# Fitting a nanobody to a Calx-beta domain

The binder covers a patch of beta strands and neighbouring loops on a Calx-beta domain-containing protein from unclassified Microcoleus. This surface offers aromatic and aliphatic side chains to pack against, backbone groups to pair with, and a scattering of polar and charged residues.

Target sequence: MAFILSSKEFWVAEGGKVRGAVLRKGDTSLREVVMLSTSARSAKPGVDYQHIEKEIEFLPGERQLDFDIQIYRDNQPEFQEEFAIQLLRVPQTHFGYAGQLEEPNIAIVKILDMDT

Starting nanobody: DVQLVESGGGSVQAGGSLRLSCAASGKSLSDNAMGWFRQAPGKEREGVAAGISGYPGSYYADSVKGRFTVSLDNAENTVYLQMNSLKPEDTALYYCAAAEGRIFSLDDRDLFAYWGQGTQVTVSS

Predicted starting complex, target first:
């Protein structure tokens, strides 16, 4: 039983929206929680992209839960920037039944910039 | 209605070149990411190359980097795939695809909502 991201890499234009999913592999009979978080690389959270940090709850039978991340448009010339999306284990599950994270458990988002 | 029509497939010997074309209607290359996927017999469909018109750079699977070039022509609403130094491993049915919006991923086919019927490329040794 494991959680993965739908992709290890996304390319998105400024003003666009990342559309991804968290996938549960194997047994889906349990209620499970995984953490979904953005992390900064060269792009700045809240300035270049919507920062998220939230628990994703999978109900029994759920195999896929979708998420999106807004990419902000800005009128300044910038170098191509990137950030990461990560799956993280929830540190305290009473049941100890959450599967390990599998690859891809990190996805790189590359923000395309028209100003060239 | 949205229609993607591939052309330019065929048979070549290893080391040869082919140029695929994909004419789009009902969707504009300026509003939608475009990509090429391929499927060899007995394998899953895989991403080959993709790009967004008006944005510099195009993106390639590792197996085709340096050999394949994708280009997008807004005036003709057409995307091309130039394939050089072809290898027998490139033998596959090649599909043109369009995403909803200006986002793509080569390993997430679900981002691509519209697909052509495919054009066959066969590379003999």
């Amino acid at each position: 039983m494991a959680f993965i991201l739908s992709s290890k890499e996304f390319w998105v234009a400024e003003g666009g929206k990342v559309r991804g999913a968290v996938l549960r592999k194997g047994d889906t009979s349990l209620r499970e929680v995984v953490m979904l978080s953005t992390s900064a690389r060269s792009a700045k959270p809240g300035v270049d992209y919507q920062h998220i940090e939230k628990e994703i709850e999978f109900l029994p039978g759920e195999r896929q839960l979708d998420f999106d991340i807004q990419i902000y448009r800005d009128n300044q010339p910038e170098f191509q920037e990137e950030f990461a999306i990560q799956l993280l284990r929830v540190p305290q599950t009473h049941f100890g039944y959450a599967g390990q994270l599998e690859e891809p458990n990190i996805a790189i988002v590359k923000i395309l910039d028209m100003d060239t | 209605d949205v229609q993607l029509v591939e052309s330019g497939g065929g048979s070549v010997q290893a080391g040869g070149s082919l140029r695929l074309s994909c004419a789009a209607s009902g969707k504009s290359l300026s509003d939608n990411a475009m990509g090429w996927f391929r499927q060899a017999p007995g394998k899953e469909r895989e991403g080959v190359a993709a790009g967004i018109s008006g944005y510099p750079g195009s993106y390639y699977a590792d197996s085709v980097k340096g050999r394949f070039t994708v280009s997008l022509d807004n005036a003709e609403n057409t995307v091309y795939l130039q394939m050089n130094s072809l290898k027998p491993e490139d033998t596959a049915l090649y599909y043109c695809a369009a995403a909803e919006g200006r986002i793509f991923s080569l390993d997430d086919r679900d981002l691509f909502a519209y697909w052509g019927q495919g054009t066959q490329v066969t590379v003999s040794s």

Residues are numbered sequentially along each chain, not by an antibody scheme. Initially, the binder's CDR3 loop meets target residues between S6 and R19, while CDR2 reaches the target's W11, A13, Q80 and L112 to M114. Every structure and binding outcome here comes from computation rather than measurement. Each candidate is made from, and compared with, the best design so far, called the template.

## 1. L to D at position 111

This mutation is expected to weaken binding greatly. The template's L111, in CDR3, rests against target F10 and R19. Aspartate might seem a natural partner for that arginine, but the candidate has no reliable docking position, perhaps because the site needs leucine's nonpolar surface.

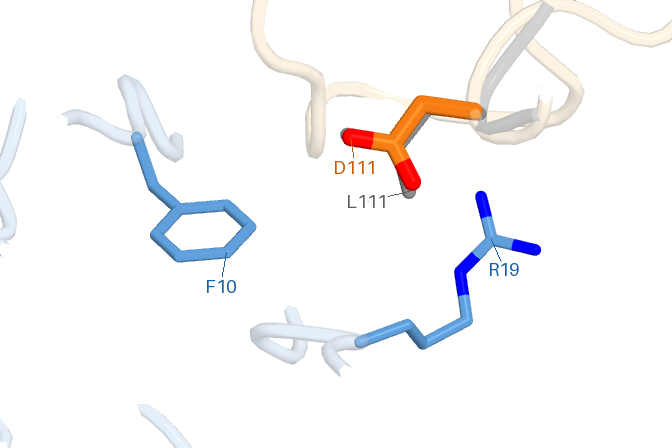
L to D at position 111, overlaid on the template's pose near target F10 and R19, with the old side chain gray, the new one orange and target residues blue. The close-ups each come from a single predicted structure, whose polar contacts are dashed; the description keeps to bonds found in a majority of the models.

## 2. S to Y at position 105

For this candidate, predicted affinity declines sharply. The binder's S105, in CDR3, hydrogen bonds to target S7 and the backbone of E9. With tyrosine, no convincing complex emerges. Its ring probably cannot fit where serine places its hydroxyl.

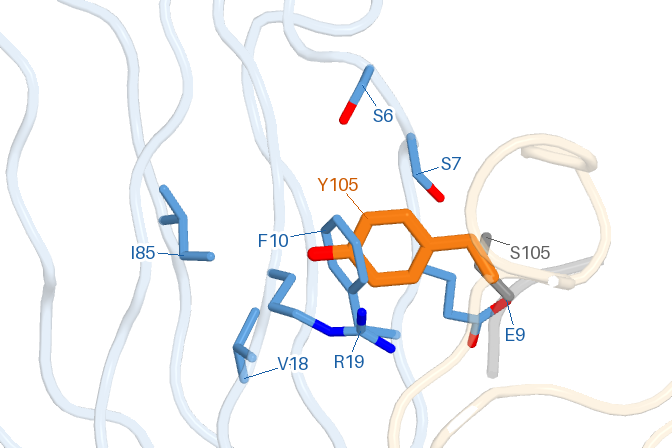
S to Y at position 105, overlaid on the template's pose near target S7, E9 and F10.

## 3. I to L at position 103

Against the target, this candidate is predicted to perform better than the template. In CDR3, I103 touches the target's hydrophobic F10, V12 and V18. Leucine keeps those contacts and also reaches R19, suggesting that branching farther from the backbone suits this patch. The candidate becomes the template.

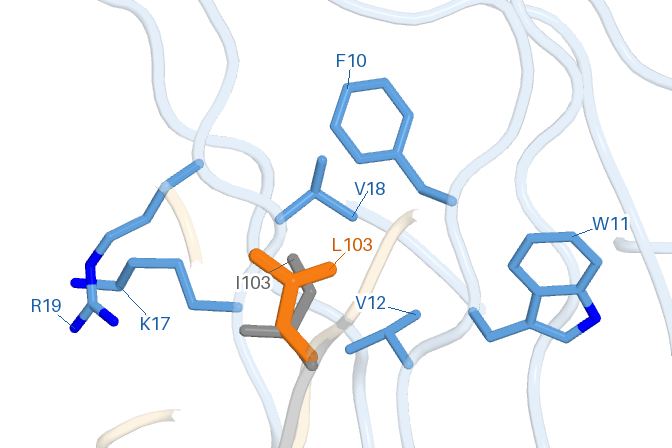
I to L at position 103, with target F10, V12, V18 and R19.

## 4. F to L at position 104 and L to R at position 111

With both mutations, the modelled binder appears to hold the target far less tightly. The template's F104 lies against target W11 and pairs with its backbone, while L111 meets target F10 and R19. The candidate cannot be placed with confidence. Losing an aromatic ring or bringing a positive charge near R19 could each hurt, and this comparison cannot separate them.

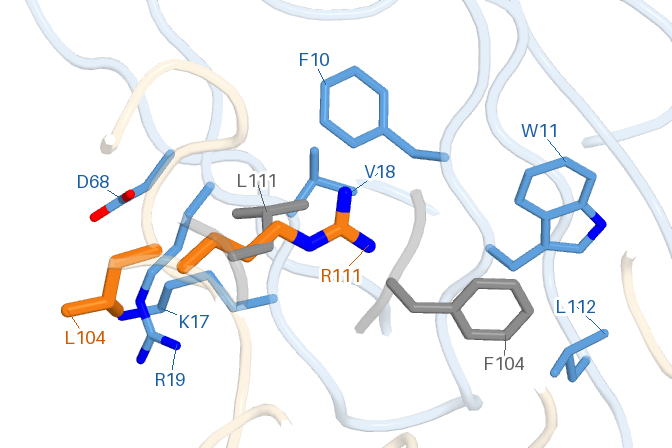
F to L at position 104 and L to R at position 111, overlaid on the template's pose near target F10, W11 and R19.

## 5. P to F at position 56

It seems from the prediction that this candidate binds much less strongly than the template. In CDR2, P56 touches target M114. Phenylalanine instead contacts target D115 and forms a backbone hydrogen bond with D113, while binder G54 pairs with the backbone of D115. Binder Y59, however, loses its hydrogen bond to target Q80 and its packing against L112. These mixed changes do not clearly explain so large a decline.

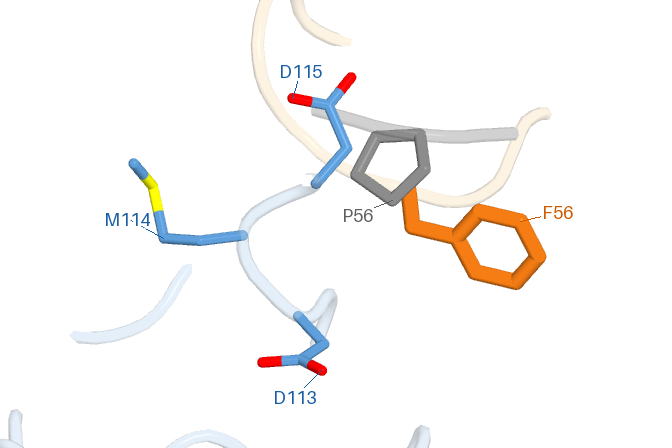
P to F at position 56, with target D113, M114 and D115.

## 6. L to E at position 111

When this mutation is modelled, the complex is strongly destabilized. Leucine's contacts with target F10 and R19 give way to an uncertain placement. Glutamate reaches farther than aspartate yet also fares badly, suggesting that the trouble is charge replacing nonpolar packing.

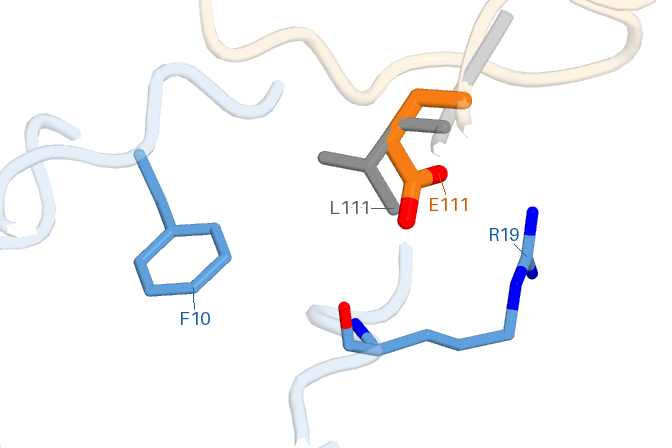
L to E at position 111, with target F10 and R19.

## 7. L to N at position 103

This mutation is expected to weaken binding substantially. Where leucine spans target F10, V12, V18 and R19, asparagine retains only V12. Contacts also shift elsewhere: binder D108 gains a hydrogen bond to target S6, while binder D107 and Y59 lose theirs to K8 and Q80. A polar amide is probably a poor cover for this hydrophobic patch.

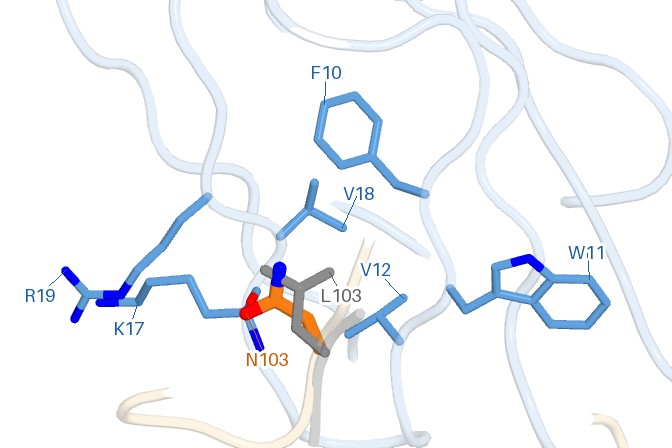
L to N at position 103, with target F10, V12, V18 and R19.

## 8. S to T at position 105

For this candidate, computed affinity falls steeply. Threonine preserves serine's hydrogen bonds to target S7 and E9 and adds packing against S7 and F10, while binder Y59 loses target Q80 and L112. The extra methyl group may crowd the site and shift the binder, so added contacts need not mean a better fit.

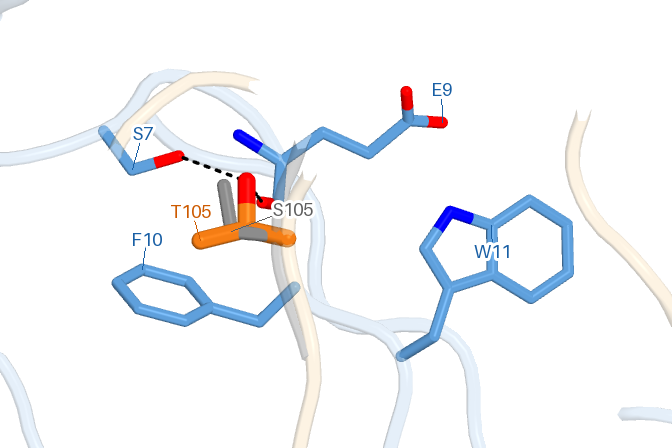
S to T at position 105, with target S7, E9 and F10.

## 9. F to W at position 104 and L to G at position 106

This candidate is predicted to perform far worse than the template. Binder F104 sits against target W11, which binder L106 only grazes, and changing both leaves no dependable bound arrangement. A larger ring may crowd W11, or glycine may loosen CDR3, but neither cause is isolated.

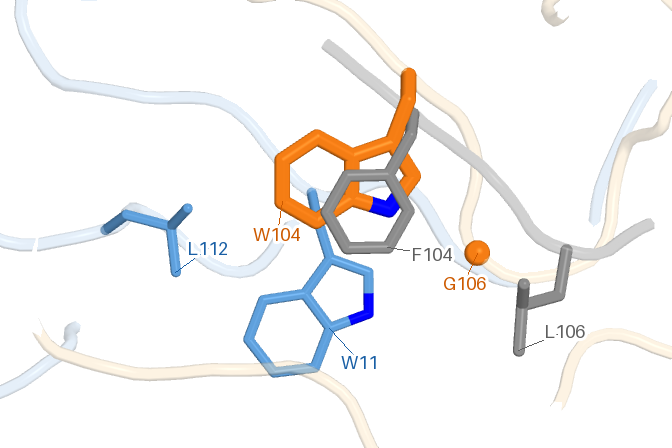
F to W at position 104 and L to G at position 106, with target W11 and L112.

## 10. P to R at position 56

With this mutation, the modelled binder appears to bind more tightly. Arginine trades proline's contact with target M114 for packing against D115, and its backbone hydrogen bonds to D113 and D115. Binder G54 gains its backbone bond and Y59 loses the same contacts as with phenylalanine, so those shifts cannot explain the opposite outcomes. A positive side chain plausibly suits these target aspartates better than an aromatic ring. This candidate becomes the template.

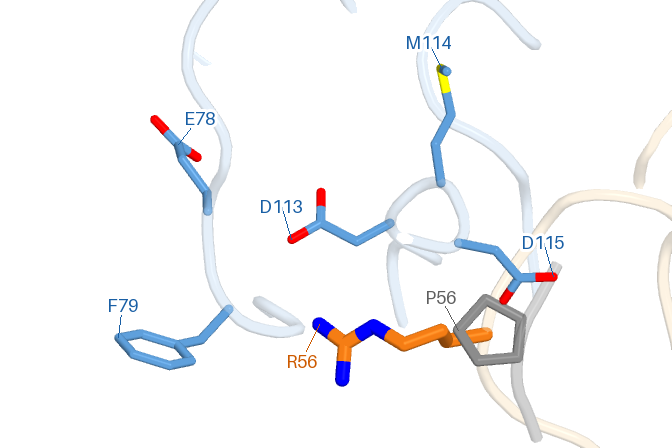
P to R at position 56, with target E78, D113, M114 and D115.

## 11. G to Y at position 57

The prediction suggests that this candidate binds less strongly than the template. In CDR2, G57 only brushes target L112, whereas tyrosine packs against it. That gain does not explain the decline, though the loop may depend on glycine's backbone freedom.

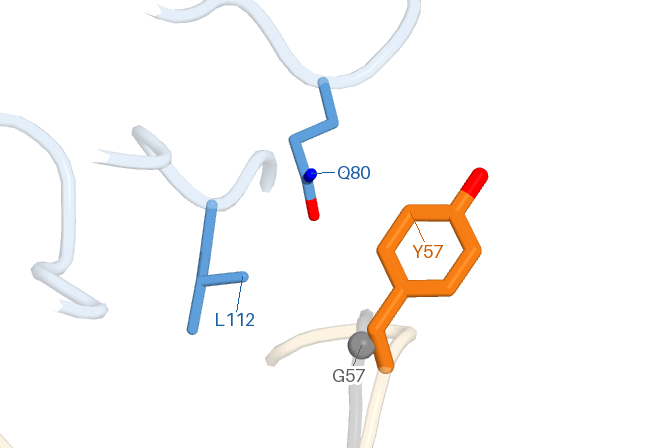
G to Y at position 57, with target Q80 and L112.

## 12. F to L at position 104

When this mutation is modelled alone, the complex is greatly destabilized. Leucine keeps both the backbone bond and the contact with target W11, and binder Y59 gains a contact with target E9. The difference may lie in packing quality, since a flat phenyl ring can meet tryptophan in ways leucine cannot.

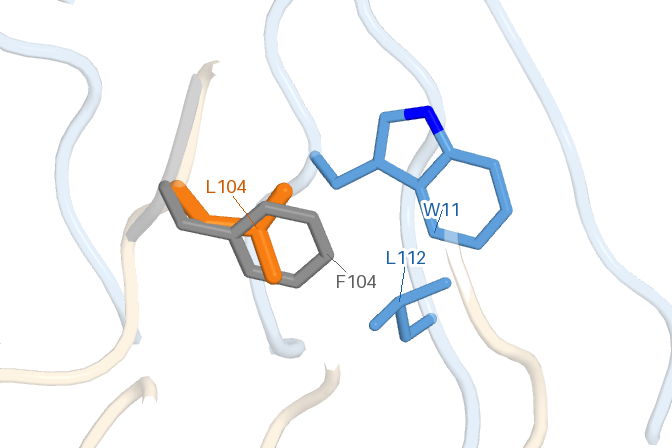
F to L at position 104, with target W11 and L112.

## 13. R to L at position 102 and L to P at position 106

Together, these CDR3 mutations are expected to improve binding. L102 keeps arginine's backbone bond and packing with target A13, adds G16, and removes a positive charge near target R73. P106 settles against target E9 and W11, where leucine had no consistent contact. Binder E100 loses its bond to target R19, and L111 its contact with target F10. Reduced repulsion, new packing and a stiffer loop could all contribute, so the credit belongs to the pair. Both pass into the template.

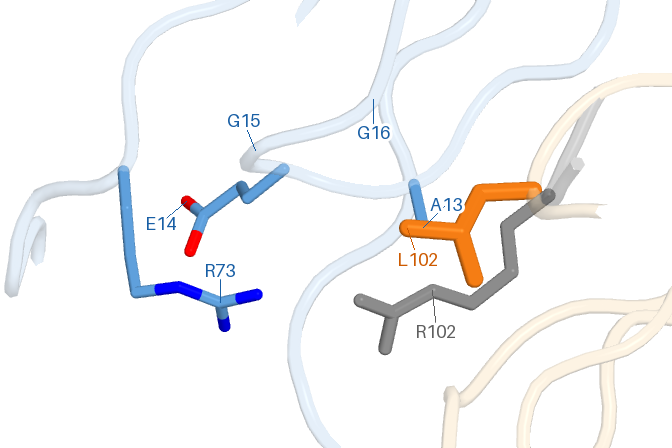
R to L at position 102, with target A13, G16 and R73.

## 14. S to Q at position 105

For this candidate, predicted affinity declines. Glutamine touches target S7 and F10 but loses serine's hydrogen bonds to S7 and E9. Taken with tyrosine and threonine, this suggests a site matched to serine's small size and hydroxyl position.

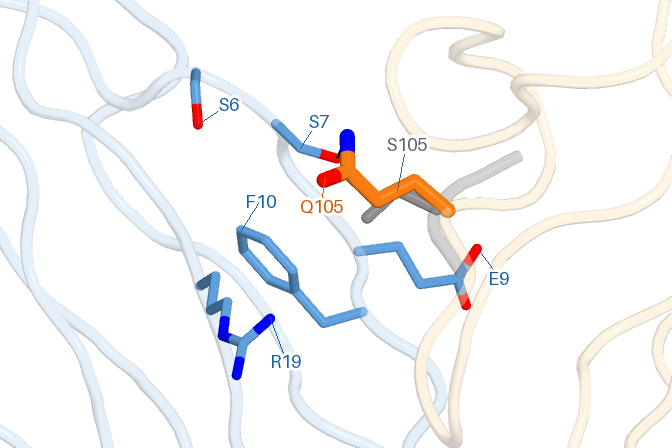
S to Q at position 105, with target S7, E9 and F10.

## 15. G to L at position 54

In the prediction, this candidate seems to bind about as strongly as the template. Leucine keeps glycine's backbone bond to target D115 and adds no packing, so the side chain probably matters little. Elsewhere, binder E100 regains target R19, while L102 loses target G16 and P106 loses target W11. The template keeps glycine.

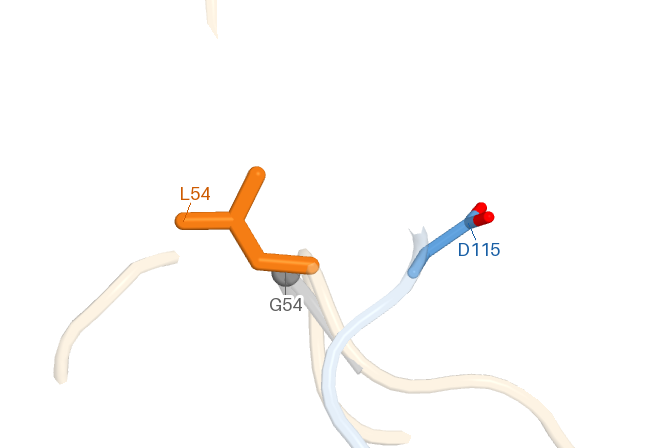
G to L at position 54, with target D115.

## What this target wants from a binder

The best design is candidate 13, carrying P to R at position 56, R to L at 102, I to L at 103 and L to P at 106. It is predicted to bind far better than the starting nanobody, with a confidently modelled interface.

Final sequence: DVQLVESGGGSVQAGGSLRLSCAASGKSLSDNAMGWFRQAPGKEREGVAAGISGYRGSYYADSVKGRFTVSLDNAENTVYLQMNSLKPEDTALYYCAAAEGLLFSPDDRDLFAYWGQGTQVTVSS

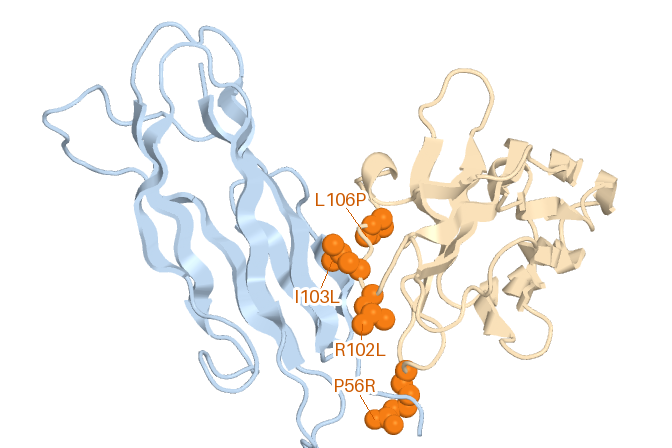
The final complex, with the target pale blue, the binder pale orange and side chains that differ from the start as orange spheres.

The predictions favor a CDR3 that pairs its backbone with target W11 and A13 and covers the nearby hydrophobic surface. That means leucine at 103 over target F10, V12 and V18, phenylalanine at 104 against W11, and leucine at 102 together with proline at 106. Serine at 105 and aspartate at 107 supply hydrogen bonds around target S7. In CDR2, I52, Y55 and Y59 provide packing, while arginine at 56 forms a salt bridge with target D113 in the final model.

The predictions disfavor acidic replacements for leucine at 111, anything tried in place of serine at 105, asparagine at 103, leucine at 104, phenylalanine at 56 and tyrosine at 57.